User: The target is a DUF559 domain-containing protein from Cytophagales.

Target sequence: MPHQEYAKRMELQSTEESMRLYFALKERGVPAKLEQFDGYKHIDISVPEAKVNIEVDGIHHNRDAKQALSDLKRTYYSFLRGYLTIRIPNSLVRNDKLLDETADYLVDMLNVNRSNNFSKRRN

Starting nanobody sequence: QVQLVESGGGLVQAGGSLRLSCAASGSIGSIYLMGWYRQAPGKQRELVATIDDDGNTYYADSVKGRFTISRDNAKNTVYLQMNSLKPEDTAVYYCRHWIYRGGRYESYWGQGTQVTVSS

Expert: All structures and outcomes here are computed rather than measured, with each effect judged by comparing predicted interfaces.

User: Numbering each chain sequentially, the binder's Arg104 in CDR3 only grazes the target's Glu27. What does R104H do?

Expert: Predicted binding is essentially unchanged, so the starting design remains the incumbent. Histidine also just brushes Glu27, apparently trading one marginal contact for another.

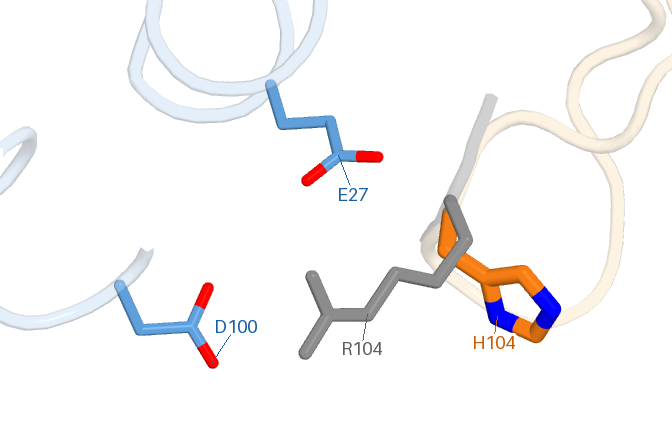
R104H near the target's Glu27 and Asp100, with the old side chain gray, the new one orange and target residues blue. The close-ups each come from a single predicted structure, whose polar contacts are dashed; a bond that most other predictions lack is treated as absent in the text.

User: Also in CDR3, Trp98 rests on the target's Met19 and Phe23, while Tyr105 lies against Phe23, Lys26 and Glu27, with a backbone hydrogen bond to Glu27. What about W98Y with Y105W?

Expert: This variant is a poorer predicted binder and is dropped. It has no reliable placement on the target. Ring size may matter around Phe23, but neither swap can be blamed alone.

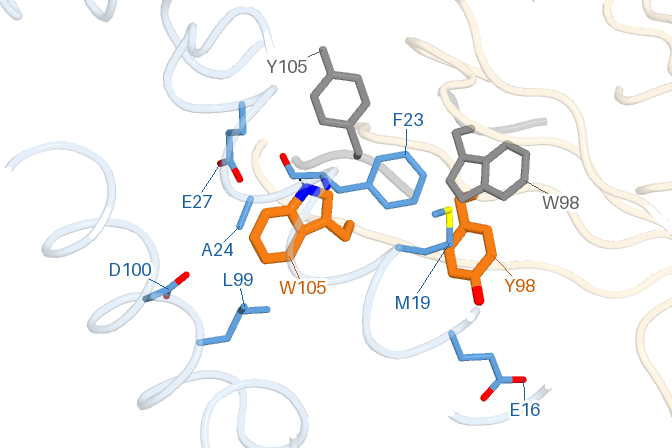
W98Y and Y105W, with target residues including Met19, Phe23 and Glu27.

User: Thr50 in CDR2 hardly reaches the target's Met19. How does T50Y fare?

Expert: The swap is computed to be favorable and gives the new incumbent. Tyr50 settles against Leu34 on a target strand, probably because its ring spans a gap that threonine cannot.

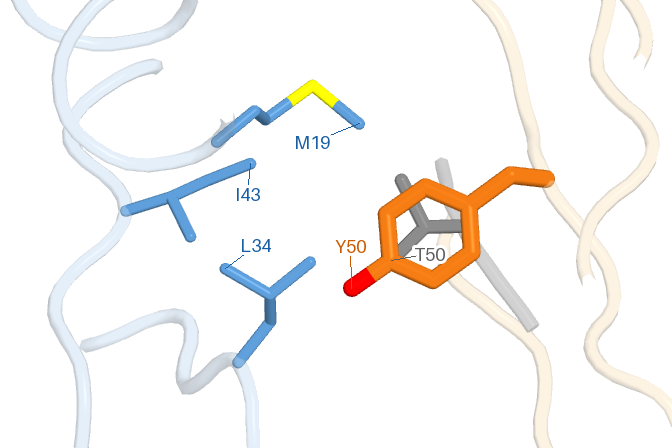
T50Y beside the target's Met19, Leu34 and Ile43.

User: Tyr32 in CDR1 hydrogen-bonds to the target's Tyr22 and leans on that residue, Phe23 and Lys26. What happens with Y32L?

Expert: It is predicted to be very damaging, and Tyr32 stays. No dependable binding arrangement emerges. Leucine's side chain cannot hydrogen-bond, so this site may need a polar group.

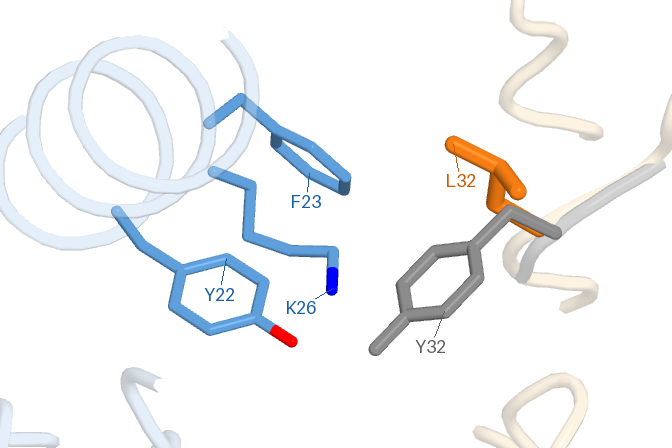
Y32L laid onto the incumbent's pose, by the target's Tyr22, Phe23 and Lys26.

User: Asn56 in CDR2 has no consistent contact with the target. What about N56R?

Expert: The swap is predicted to be tolerated, without a gain, and is not kept. Arginine lies along the target's Lys33, hydrogen-bonds to the backbone of Leu34 and forms a salt bridge with Glu35. Repulsion from the positive Lys33 may cancel those benefits.

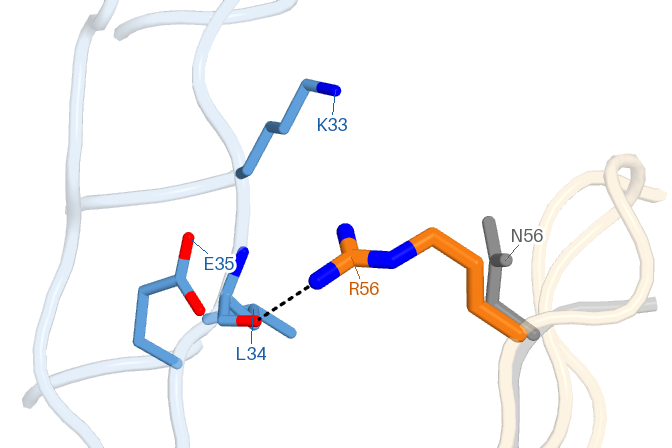
N56R with the target's Lys33, Leu34 and Glu35.

User: Tyr50 sits against the target's Leu34. What if Y50F removes its hydroxyl?

Expert: The calculation rates the two about equally, so tyrosine remains. Phenylalanine touches the target's Met19, Leu34 and Ile43, suggesting that the ring is what this hydrophobic patch rewards.

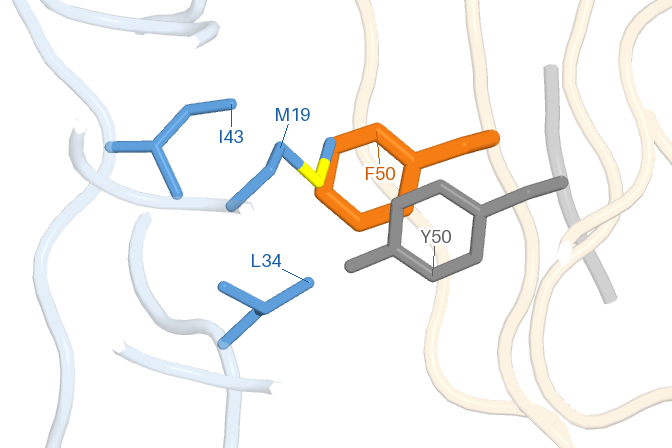
Y50F among the target's Met19, Leu34 and Ile43.

User: Tyr105 covers the target's Phe23, Lys26 and Glu27. How does Y105H compare?

Expert: It is strongly disfavored by the calculation and discarded. The complex is too uncertain to assign contacts. Histidine is smaller and more polar, and may cover this stretch of helix less well.

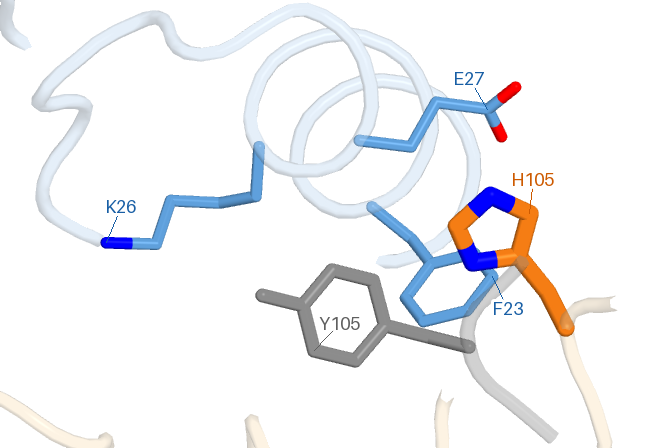
Y105H next to the target's Phe23, Lys26 and Glu27.

User: Leu33 in CDR1 touches the target's Phe23, as Tyr105 does. What comes of L33S with Y105R?

Expert: The pair is predicted to diminish binding sharply, so the incumbent stands. The binder finds no convincing position. Both swaps remove hydrophobic surface from around Phe23, a plausible cause, though their shares cannot be separated.

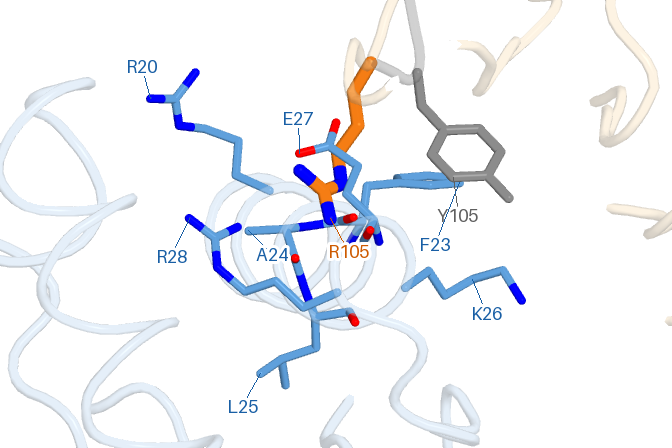
Y105R laid onto the incumbent's pose, near target residues including Phe23, Lys26 and Glu27.

User: Tyr59 in CDR2 makes glancing contact with the target's Gln36. And Y59F?

Expert: The effect is computed to be neutral, and Tyr59 is retained. Phenylalanine is just as peripheral, so the hydroxyl probably contributes little to the interface.

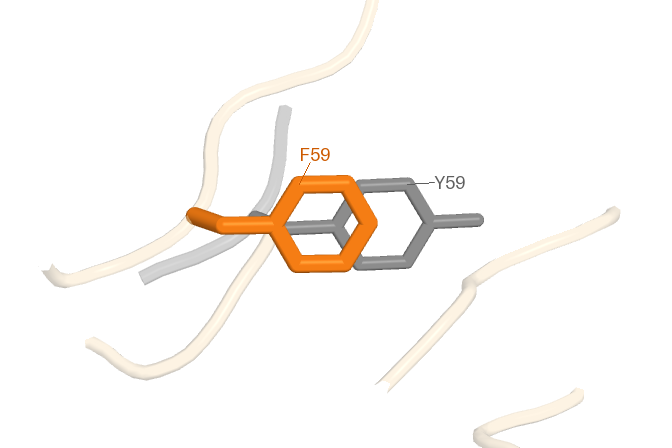
Y59F, with no target residue close enough to draw.

User: In the incumbent, Arg104 now presses on the target's Glu27 and forms salt bridges with it and Asp100. What does R104G do?

Expert: It is computed to be unfavorable and is left behind. Glycine scarcely reaches Glu27, and the binder shifts. Its Leu33 gains the target's Met19 and Leu34, and its Asp53 pairs with Lys26, but its Tyr32 loses Tyr22 and Lys26. Since histidine is tolerated in the starting design, lost charge may be only part of the cause; glycine could also loosen the loop.

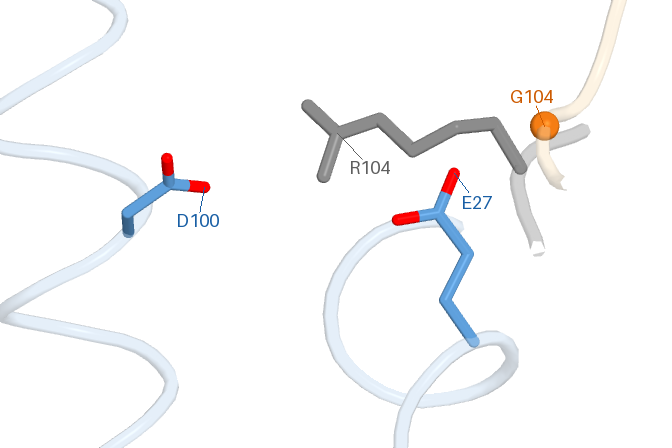
R104G near the target's Glu27 and Asp100.

User: Tyr32 still hydrogen-bonds to the target's Tyr22 and contacts Phe23 and Lys26. What about Y32D?

Expert: This swap is predicted to boost binding greatly, and the variant becomes the incumbent. Asp32 keeps the hydrogen bond, still touches Tyr22 and Phe23, and adds a salt bridge to Lys26. The binder repositions: its Leu33 meets the target's Tyr22, its Lys43 meets Glu5, and its Tyr37 trades packing against Glu16 for Leu12. Unlike leucine, aspartate offers both a hydrogen-bond acceptor and a charge opposite to lysine's, which likely explains the gain.

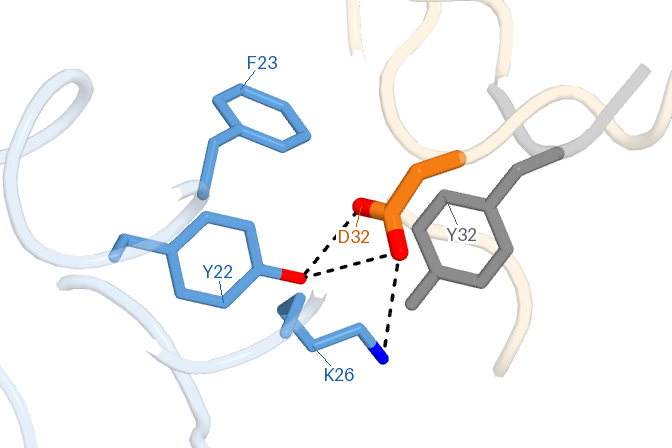
Y32D with the target's Tyr22, Phe23 and Lys26.

User: Beside Asp32 and its salt bridge, Leu33 now contacts the target's Met19, Tyr22 and Phe23. How does D32Q with L33Y fare?

Expert: The variant is a far poorer predicted binder and is rejected. Gln32 only skims Phe23 and Lys26, while Tyr33 keeps just Phe23. As the binder moves, its Tyr58 gains the target's Gln36, but contacts with Glu5, Leu12 and Met19 are lost. The missing charge, the bulkier residue at 33, or both could be responsible.

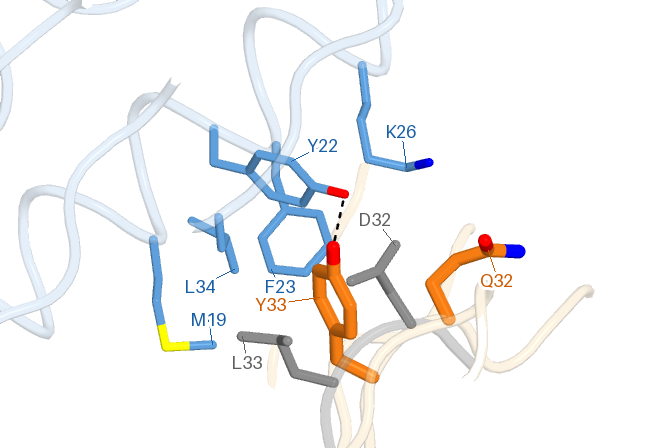
D32Q and L33Y by the target's Met19, Tyr22, Phe23, Lys26 and Leu34.

User: In CDR2, Asp53 lightly touches the target's Lys26, and Asn56 now grazes Lys33 and Gln36. What about D53G with N56R?

Expert: Together they are predicted to be advantageous, and both enter the incumbent. Gly53 makes no lasting contact, and Arg56 lies against Lys33. The binder's Leu33 gains the target's Leu34 and its Tyr58 gains Gln36 and Ile43, while its Lys43 loses a salt bridge to Glu5. The loop may settle more easily against the target. N56R alone is neutral in an earlier incumbent, but that different background leaves the credit unresolved.

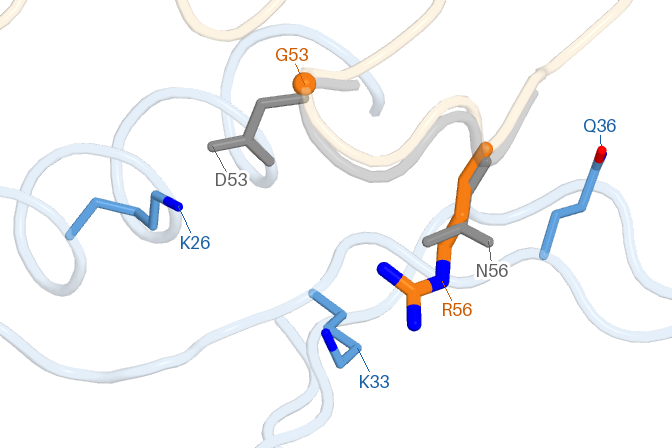
D53G and N56R near the target's Lys26, Lys33 and Gln36.

User: Tyr105 still spans the target's Phe23, Lys26 and Glu27. What does Y105W do by itself?

Expert: The calculation disfavors it, so tyrosine stays. Tryptophan keeps the same partners and the backbone hydrogen bond. The binder's Asp32 trades packing against the target's Tyr22 for Lys26, and its Lys43 regains the Glu5 salt bridge. These contacts do not clearly explain the decline.

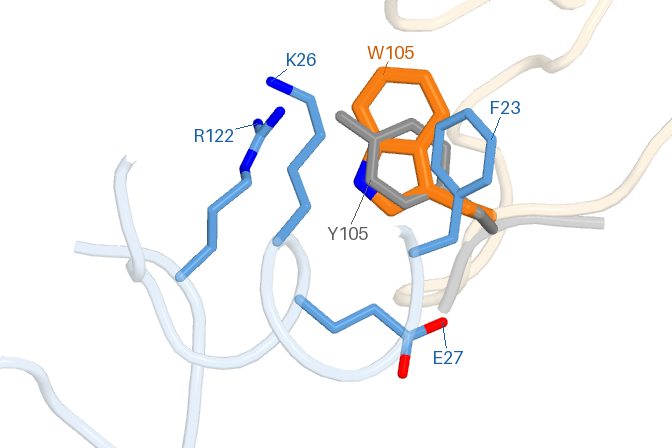
Y105W with the target's Phe23, Lys26, Glu27 and Arg122.

User: Trp98 lies across the target's Met19 and Phe23. What happens with W98V?

Expert: It is predicted to be severely damaging and is not adopted. No trustworthy complex is modelled. Valine is hydrophobic but probably too small to replace tryptophan's broad face, consistent with the decline of the pair containing W98Y.

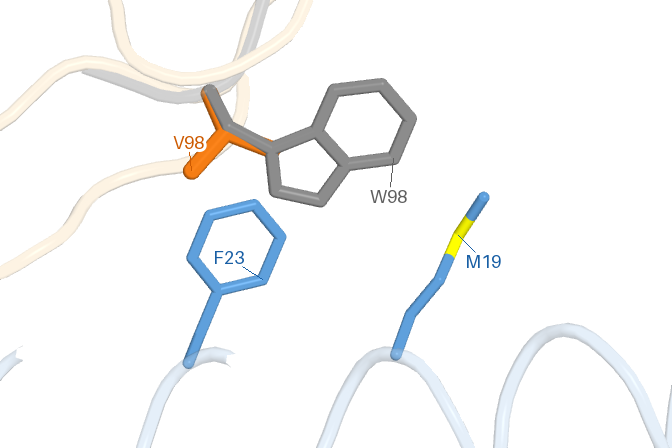
W98V laid onto the incumbent's pose, by the target's Met19 and Phe23.

User: Asp32 bonds with the target's Tyr22 and Lys26, and Leu33 touches Tyr22, Phe23 and Leu34. How about D32V with L33Y?

Expert: This pair is computed to be highly unfavorable, and the incumbent holds. Val32 touches only Phe23, and Tyr33 meets Met19 and Phe23. The binder shifts, bringing its Trp98 to the target's Arg20 while its framework loses contacts with Glu5 and Leu12. Losing aspartate's polar bonds is a likely factor, but L33Y is never tested alone and may contribute.

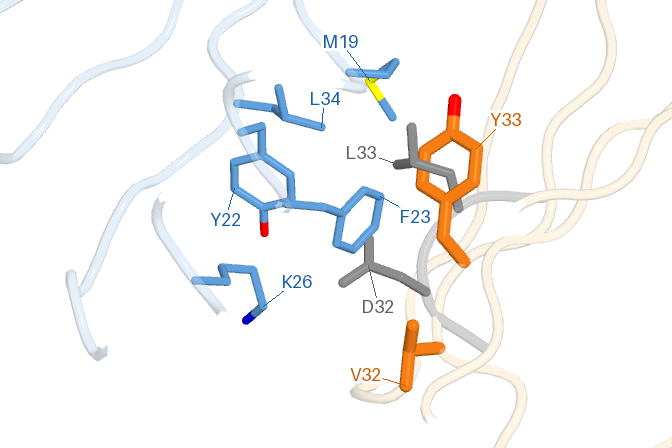
D32V and L33Y by the target's Met19, Tyr22, Phe23, Lys26 and Leu34.

User: Which design is best overall?

Expert: The incumbent carrying Y32D, T50Y, D53G and N56R is a far better predicted binder than the start, with a confidently modelled interface.

Final sequence: QVQLVESGGGLVQAGGSLRLSCAASGSIGSIDLMGWYRQAPGKQRELVAYIDGDGRTYYADSVKGRFTISRDNAKNTVYLQMNSLKPEDTAVYYCRHWIYRGGRYESYWGQGTQVTVSS

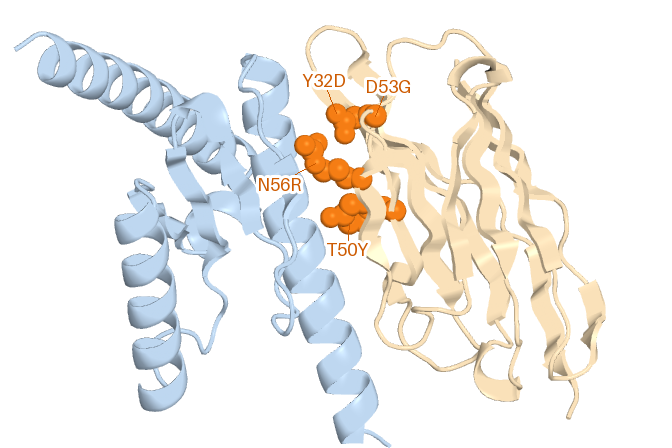
The whole final complex, with the target pale blue, the binder pale orange and side chains that differ from the start as orange spheres.

User: What does this target want from a binder?

Expert: The predictions favor hydrophobic cover over the target's Met19 and Phe23, supplied by the binder's Leu33, Trp98 and Tyr105. They also favor an aromatic ring at binder position 50, either tyrosine or phenylalanine, reaching the target's Leu34.

Around that core, they favor complementary charges, most clearly the binder's Asp32, which pairs with the target's Lys26 and hydrogen-bonds to Tyr22. The binder's Arg104 pairs with Glu27 and Asp100, and its Gly53 and Arg56 are favored together. Its Tyr37 and Arg96 engage the target's Glu16, and its Asp54 engages Lys33, though no swap tests these.

The predictions argue against valine at binder position 98, histidine or tryptophan at 105, glycine at 104 and leucine at 32, as well as a neutral residue at 32 combined with tyrosine at 33.